# Tuning a minibinder against an archaeal flavodoxin-like protein

The target was a flavodoxin-like domain-containing protein from Euryarchaeota, possibly just one domain of it: MTNNLLVYDTKYGSTEIIARWISEEMKGIEVKKASEIESIKDYSLIVIGSPDYDDKPIESISKFIEKFYEDLKQKKIAIFVVCNDLEEAEYQGKQLGGKFNLEILKRELPKENIVLEEVMGGVFNPKILDENDQEKIVNFFNGIGRDIKKEDLISMPILNKLDRSRCNQFVDKLKEI

The starting design was a 74-residue helical minibinder: MANIKKSSPKTKKALRAIKKTPGTFSIAYMTLGFAVVDAKKEGDEEALLELYKAAEKSFTPEQVVEFKDSYIEA

Predicted starting complex, target first:
């Protein structure tokens, strides 16, 4: 009997698309939003997916991890984080992007139980960001000396980094667990 | 050509920022992108050329294509 669970939430849709791709490629995995979950006792593998907004997971994912932390210590955990910087870089003495985005989940989880991790690209559409997310991006750029306004941000073209092949490679590794 | 390379203040600021601290792809992309938008509004073709050359030095070939398509066709 397959006992795999994918727990996710999404703010603008990219993480849900990736969750659907995983469901299509990995037969028998159950897919649920974090807020829908009452128990994880029946599952042996928990896959957790979240976008990275403001260097943290979506609140529902953090609440799920907190609520089920002791149960999660008895599970195998795989994670993915949706972000648009798939490569690592150093900026102002800090390591950013790529694998460093995984820290938003790893620092909340029982690390010993994490057996697989990956970063995934998503869609960045500045026009659909809520005001709080827009403000944080504007403040970030103003803090590094770029004098931009919300109008400048929402004039940017869409960045689409969704990659089905990358997702399928992650699923191939999930199947080996 | 007597036309000396002239960059707007915003173009020079973007080029300096990329050279000194490019950061992640998203930071570099947005830094150059804001300057391209301004250069287009001003009709500053030399600034556009400088910004596209900076993108070629800062991005992978695939990222360069995405940057040019996004800002040329938008």
């Amino acid at each position: 009997m397959t006992n795999n669970l994918l727990v996710y939430d999404t703010k603008y849709g990219s993480t849900e698309i990736i969750a659907r791709w995983i469901s299509e490629e990995m037969k028998g995995i159950e897919v649920k939003k974090a807020s829908e979950i009452e128990s994880i006792k029946d599952y042996s593998l928990i896959v957790i997916g979240s976008p990275d907004y403001d260097d943290k997971p979506i609140e529902s994912i953090s609440k799920f991890i907190e609520k089920f932390y002791e149960d999660l210590k008895q599970k195998k955990i795989a994670i993915f984080v949706v972000c648009n910087d798939l490569e690592e870089a150093e900026y102002q003495g800090k390591q950013l992007g790529g694998k460093f985005n995984l820290e938003i989940l790893k620092r909340e989880l029982p690390k010993e139980n994490i057996v697989l991790e990956e970063v995934m690209g998503g869609v960045f559409n500045p026009k659909i960001l809520d005001e709080n997310d827009q403000e944080k991006i504007v403040n970030f750029f103003n803090g590094i000396g770029r004098d931009i306004k919300k109008e400048d941000l929402i004039s940017m073209p869409i960045l689409n980094k969704l990659d089905r092949s990358r997702c399928n490679q992650f699923v191939d590794k999930l199947k080996e667990i | 050509m007597a036309n000396i390379k002239k960059s707007s203040p915003k173009t020079k600021k973007a080029l300096r920022a990329i050279k000194k601290t490019p950061g992640t792809f998203s930071i570099a992309y947005m830094t150059l992108g804001f300057a391209v938008v301004d250069a287009k509004k001003e009709g500053d073709e030399e600034a556009l050329l400088e910004l596209y050359k900076a993108a070629e030095k800062s991005f992978t070939p695939e990222q360069v294509v995405e940057f040019k398509d996004s800002y040329i066709e938008a």

The site on the target spanned a loop and strand from N84 to Y91, the loop residue F124, and a run of helices and loops from F140 to K161. It offered both hydrophobic and charged side chains.

All structures and binding changes here were predicted by computer, not measured in the lab. Each variant was built on, and compared with, the best design up to that point, called the baseline. Mutations always refer to the binder.

## Variant 1: M30→A

The mutation cut M30, in the binder's second helix, back to a methyl group. The starting design had no reliable placement on the target, so the methionine had no identifiable partners.

M30→A seemed to diminish predicted affinity and was dropped. The variant had no reliable placement either, leaving no contacts to explain the decline.

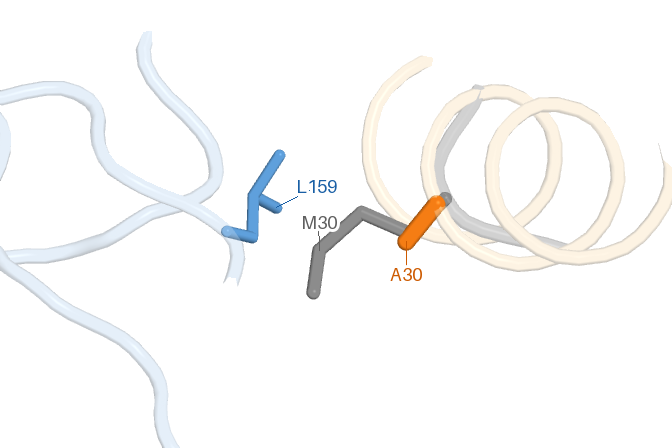
M30→A near target L159, with the old binder overlaid on the new pose, the old side chain in gray, the new one in orange and target residues in blue. Throughout, dashed lines are the polar contacts of just the one model drawn; the text goes by what most predictions agree on, which may be fewer bonds.

## Variant 2: E66→A

Alanine replaced the acidic E66 in helix 4, whose contacts were likewise unknown.

For the E66→A variant, predicted affinity declined, and the baseline stayed. The binder still did not settle on the target, so the cause was unclear.

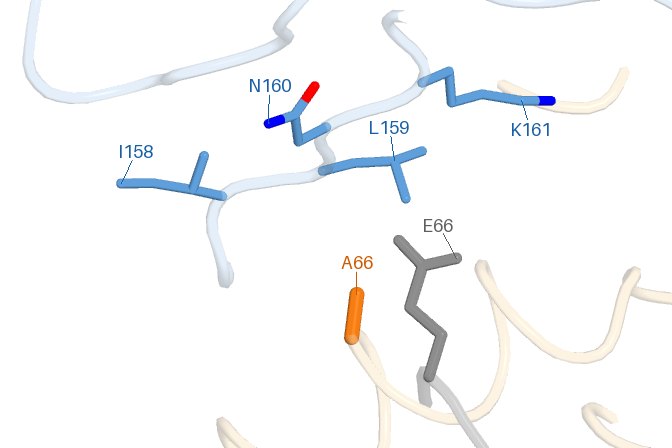
E66→A beside target I158, L159, N160 and K161.

## Variant 3: S26→K and E66→H

This pair put lysine in helix 2 and histidine in helix 4, making the binder more positive. Neither original residue had a defined partner.

The mutations compromised predicted affinity and were discarded. The pose remained uncertain, and their effects could not be separated.

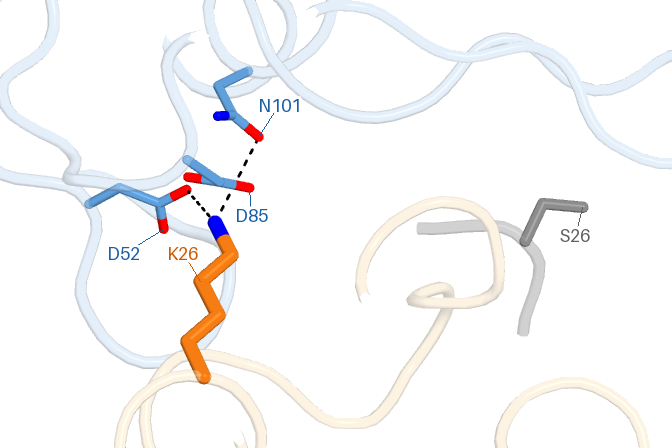
S26→K with target D52, D85 and N101, and the old binder overlaid on the new pose.

## Variant 4: Y52→F

The mutation removed the hydroxyl from the binder's Y52, in helix 3, which also had no known contacts.

Y52→F appeared to enhance modelled affinity and became the baseline. The binder now had a defined pose, yet F52 made no consistent contact with the target. The benefit was probably indirect, perhaps from a more hydrophobic ring sitting better among the binder's own helices.

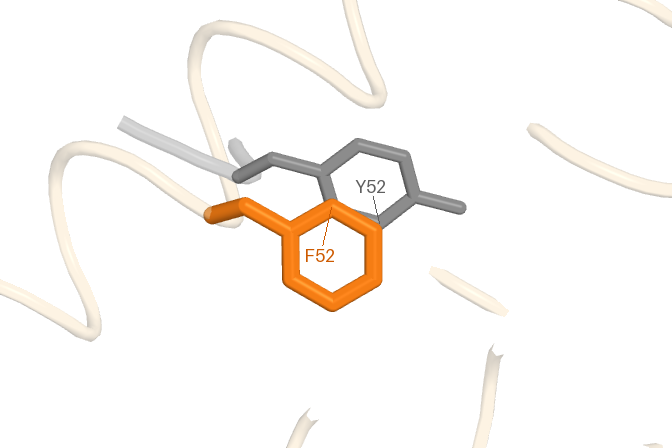
Y52→F, with no target residue close enough to draw.

## Variant 5: F25→M and F34→L

Two aromatic residues in helix 2 became non-aromatic. F25 had rested against target K161 and hydrogen-bonded through its backbone to D85. F34 had packed against target F141, I148, D152 and M156.

For this variant, computed affinity fell sharply, and neither mutation was kept. The binder lost its defined pose. Losing ring packing was a plausible cause, but this variant alone could not say at which position.

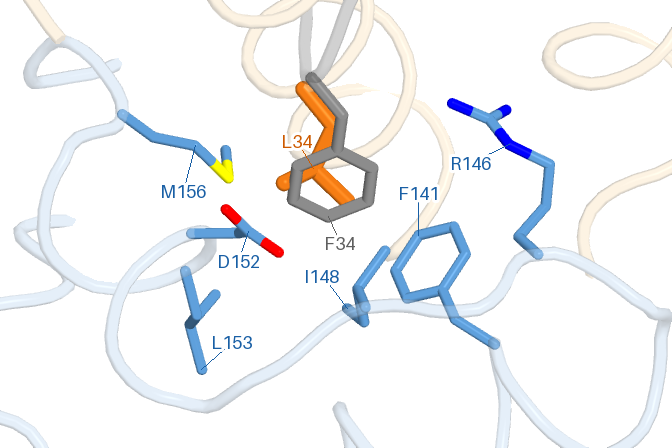
F34→L among target F141, R146, I148, D152, L153 and M156.

## Variant 6: F25→R

Here only F25 changed, trading the ring that lay against target K161 for a long, positive side chain.

The F25→R mutation severely compromised predicted affinity and was rejected. No dependable pose remained. Although the target had acidic residues nearby, arginine may have been repelled by K161, or may have lacked the packing the ring supplied.

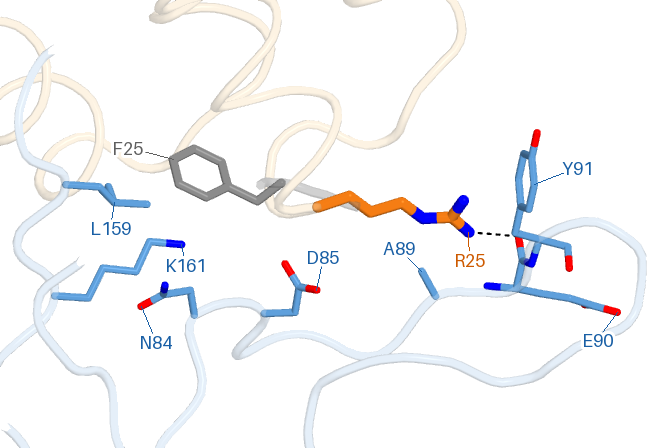
F25→R near target N84, D85, A89, E90, Y91, L159 and K161.

## Variant 7: A17→I

Isoleucine added bulk in helix 1, where A17 only grazed target R146.

A17→I seemed to leave predicted affinity about intact and was not adopted. I17 packed against R146, and binder T31 gained a backbone hydrogen bond with that arginine. The added contacts brought no clear benefit.

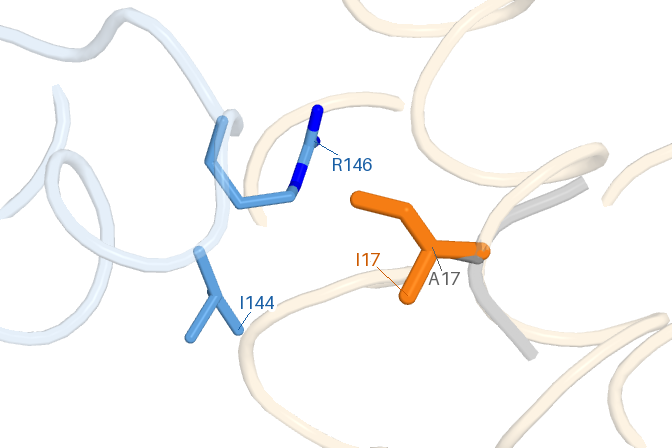
A17→I beside target I144 and R146.

## Variant 8: T31→M and S70→W

Two small hydroxyl-bearing residues became large hydrophobic ones. T31, in helix 2, had both hydrogen-bonded to and leaned on target R146. S70, in helix 4, had just brushed target P157, I158 and L159.

For the double variant, predicted affinity dropped steeply, and the baseline stood. The binder no longer docked reliably. Methionine could not reproduce the threonine's hydroxyl bond, and tryptophan may have been too bulky, but either or both could have been responsible.

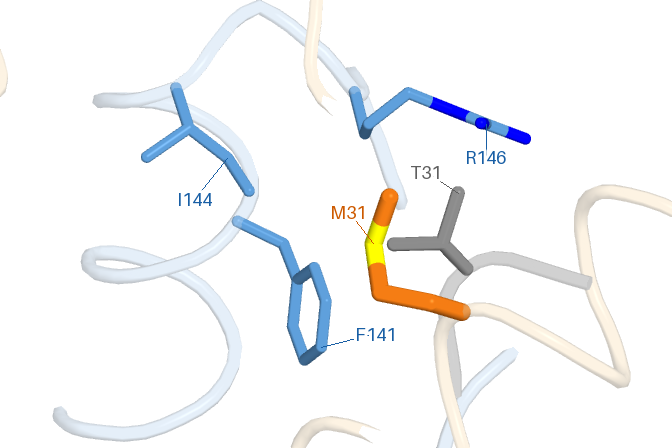
T31→M with target F141, I144 and R146.

## Variant 9: F34→L

This time F34→L was made alone, removing the ring that sat against target F141, I148, D152 and M156.

The mutation greatly weakened predicted binding and was dropped. The defined pose vanished, so this change by itself was enough to produce the kind of loss seen in variant 5. Leucine is hydrophobic too, which suggested that the patch needed the size or flat face of phenylalanine.

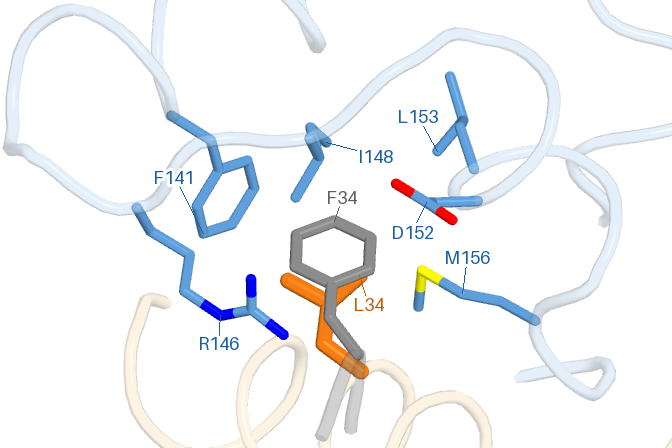
F34→L against target F141, R146, I148, D152, L153 and M156.

## Variant 10: Y29→M

Methionine replaced Y29 in helix 2, where the ring had packed against target M156 and L159.

Y29→M appeared to enhance computed affinity and joined the baseline. M29 kept only the L159 contact, and bonding shifted elsewhere. Binder T21 gained backbone and side-chain hydrogen bonds with target R146, and binder S26 bonded to the backbone of target N84. Binder F25 and S26 lost their backbone bonds to target D85, and F25 left K161. A slimmer side chain may have let the helix settle differently.

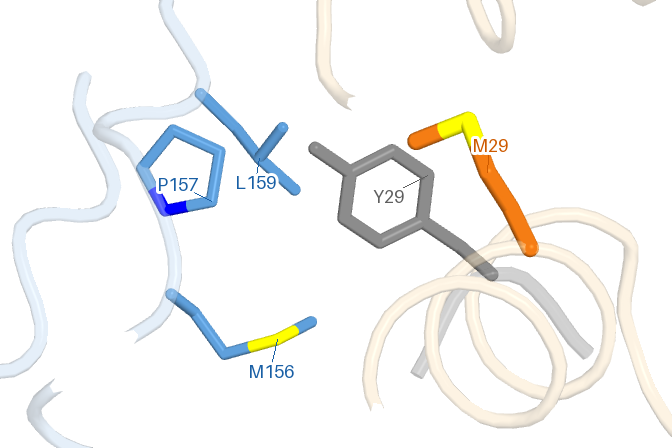
Y29→M beside target M156, P157 and L159.

## Variant 11: G23→L

The mutation added a side chain in the loop before helix 2, where G23 had only skimmed target A89.

For the G23→L variant, predicted affinity improved greatly, making it the new baseline. L23 packed against target Y91 and I144. Binder T24 now touched target E87 and the F25 backbone bonded to it, while binder S26 gave up hydrogen bonds to target D85 and K161. Leucine probably covered hydrophobic surface that glycine had left bare, and may also have stiffened the loop.

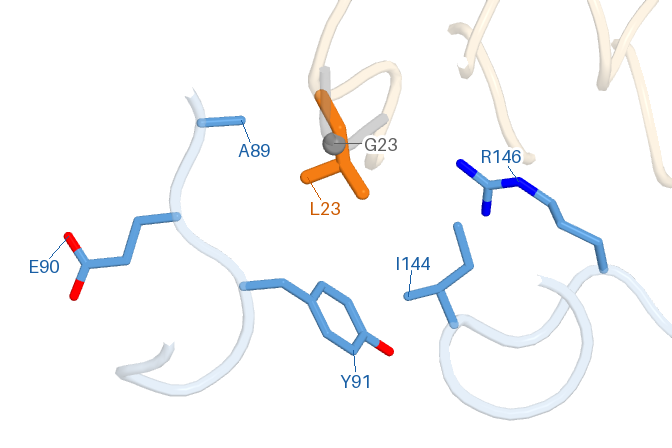
G23→L with target A89, E90, Y91, I144 and R146.

## Variant 12: A17→V

Valine went into helix 1 at A17, which by now rested against target R146.

The A17→V mutation compromised predicted affinity and was set aside. V17 reached target I144, G145 and R146, and binder K13, A14 and T21 gained packing too. However, T21 lost its hydrogen bonds to R146, and binder L23 lost target Y91. Those losses may have outweighed the gains. Bulk alone was a poor explanation, since the larger isoleucine had been tolerated on an earlier baseline.

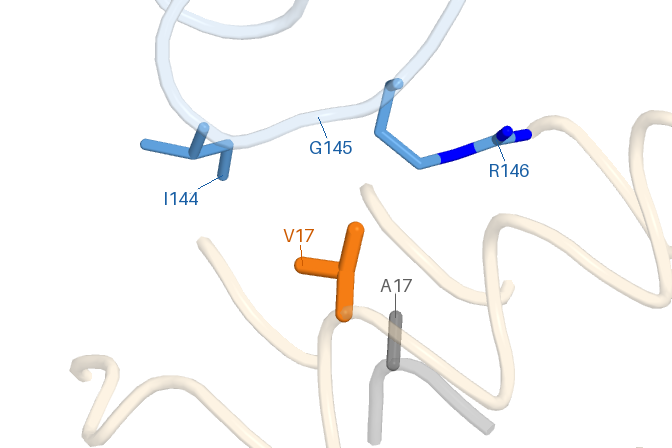
A17→V beside target I144, G145 and R146.

## Variant 13: I27→L and V37→Q

Both mutations lay in helix 2. I27 had packed against target F140, and V37 against target S155 and M156.

Together they seemed to diminish predicted affinity substantially, and neither was retained. L27 still met F140, while Q37 kept only M156. Despite some new contacts around binder residues 23 to 26, K10 lost its salt bridge to target D152, and both A17 packing and the T21 backbone bond to target R146 disappeared. The binder appeared to have shifted, though neither mutation could be singled out.

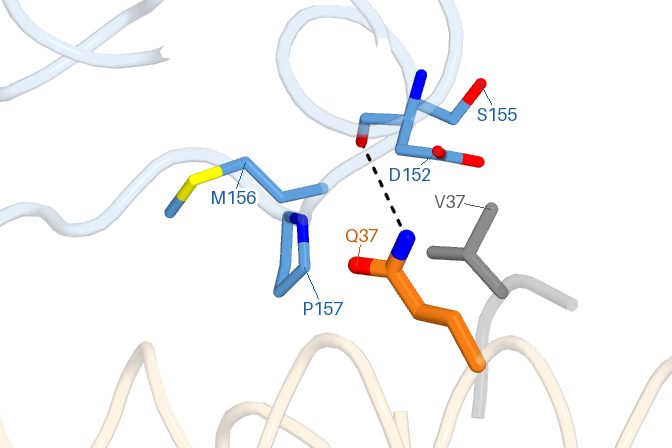
V37→Q near target D152, S155, M156 and P157.

## Variant 14: T24→S and M29→L

The loop residue T24 had hydrogen-bonded to target D85 and packed against D85, E87 and A89. M29, in helix 2, had rested on target L159.

For this variant, modelled affinity improved, and both mutations were carried forward. S24 touched just E87, and L29 only grazed L159 and K161. The new contacts came from their neighbors: F25 swapped its backbone bond to target E87 for packing, and S26 bonded to E87 through both backbone and side chain. The pair may have seated the start of helix 2 better against this acidic loop, but their individual shares were unknown.

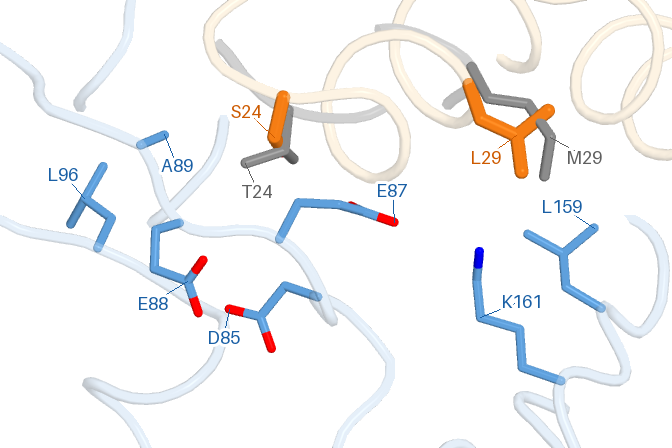
T24→S and M29→L with target D85, E87, E88, A89, L96, L159 and K161.

## Variant 15: K13→R

Arginine replaced K13 in helix 1, which formed a salt bridge with target D147.

The K13→R mutation left predicted affinity essentially unchanged, and lysine stayed. R13 preserved the bridge and added packing against D147, suggesting that either positive residue could serve.

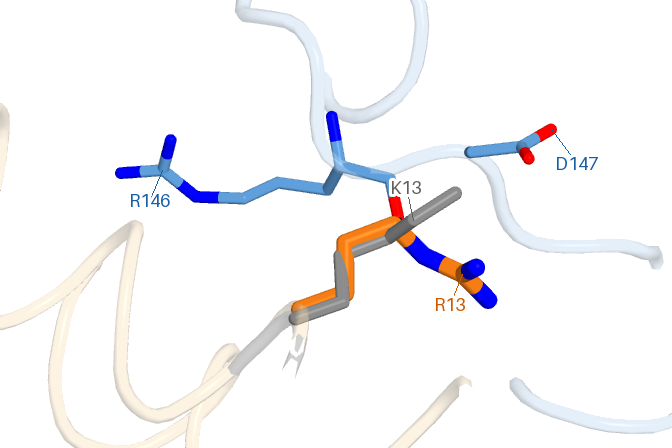
K13→R beside target R146 and D147.

## Variant 16: F34→I

Isoleucine replaced F34 in helix 2, whose ring now contacted target F141, I148, D152, L153 and M156.

F34→I appeared to diminish predicted affinity drastically and was rejected. As with leucine, the binder lost its defined pose. Neither smaller, branched side chain seemed able to fill the space the ring occupied.

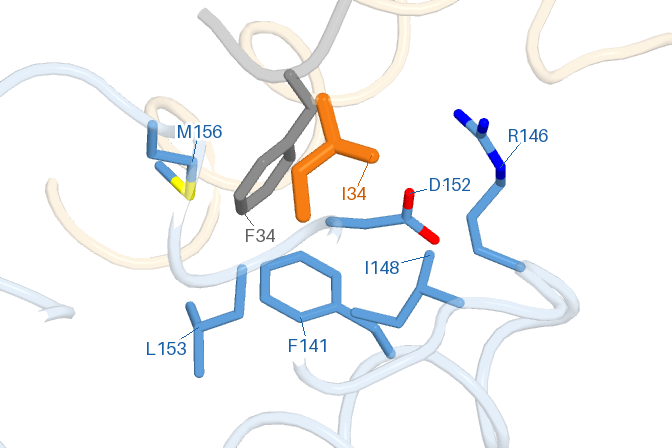
F34→I among target F141, R146, I148, D152, L153 and M156.

## Variant 17: S70→I

Isoleucine replaced S70 in helix 4, which made only glancing contact with target P157 and L159.

For the S70→I variant, predicted affinity held about steady, and the baseline was kept. I70 packed against both residues, but binder E66 lost its salt bridge to target K161 and binder Y71 lost contact with L159. The gains and losses may have cancelled.

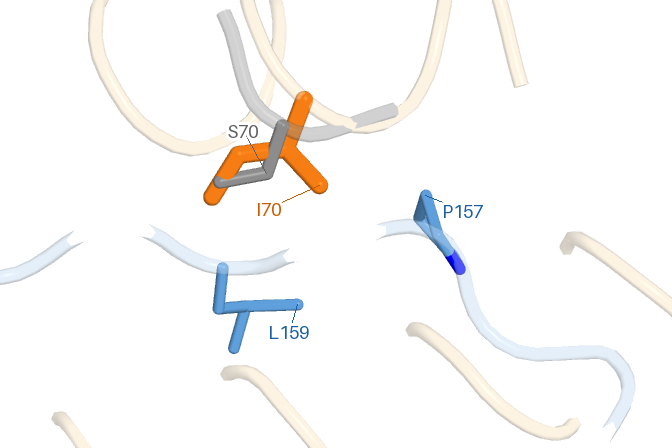
S70→I beside target P157 and L159.

## What this target wants from a binder

The best design was variant 14, carrying G23→L, T24→S, Y29→L (by way of methionine) and Y52→F. It had a confidently modelled interface and far better predicted binding than the start.

Its sequence was: MANIKKSSPKTKKALRAIKKTPLSFSIALMTLGFAVVDAKKEGDEEALLELFKAAEKSFTPEQVVEFKDSYIEA

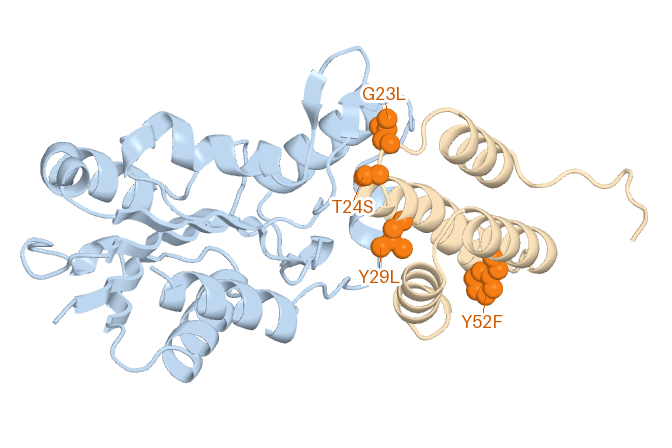
The final complex, with the target in pale blue, the binder in pale orange and side chains that differ from the start as orange spheres.

The predictions favored a hydrophobic interface built around binder helix 2 and the loop before it. Position 34 called for phenylalanine, against target F141, I148, D152, L153 and M156. Leucine at 23, reaching target Y91 and I144, gave the largest predicted gain. Around them, binder I27 met target F140, M30 met F124, F141 and M156, and V37 met S155 and M156, while binder Y71 covered M156, P157 and L159.

Polar contacts framed this core, though most were not tested individually. Binder T21 and T31 hydrogen-bonded to target R146, and binder S26 to target N84 and E87. Binder K10, K13 and E66 paired with the opposite charges of target D152, D147 and K161, respectively. The predictions also favored phenylalanine at 52, away from the interface, and methionine over tyrosine at 29, with a further gain from L29 and S24 together.

They argued against leucine or isoleucine at 34, arginine at 25, valine at 17, and the pairs T31→M with S70→W and I27→L with V37→Q. On the uncertainly placed starting design, they also disfavored alanine at 30 or 66 and the pair S26→K with E66→H. Extra packing at 13, 17 or 70 brought no predicted gain, so a new contact was best judged by what happened to the rest of the interface.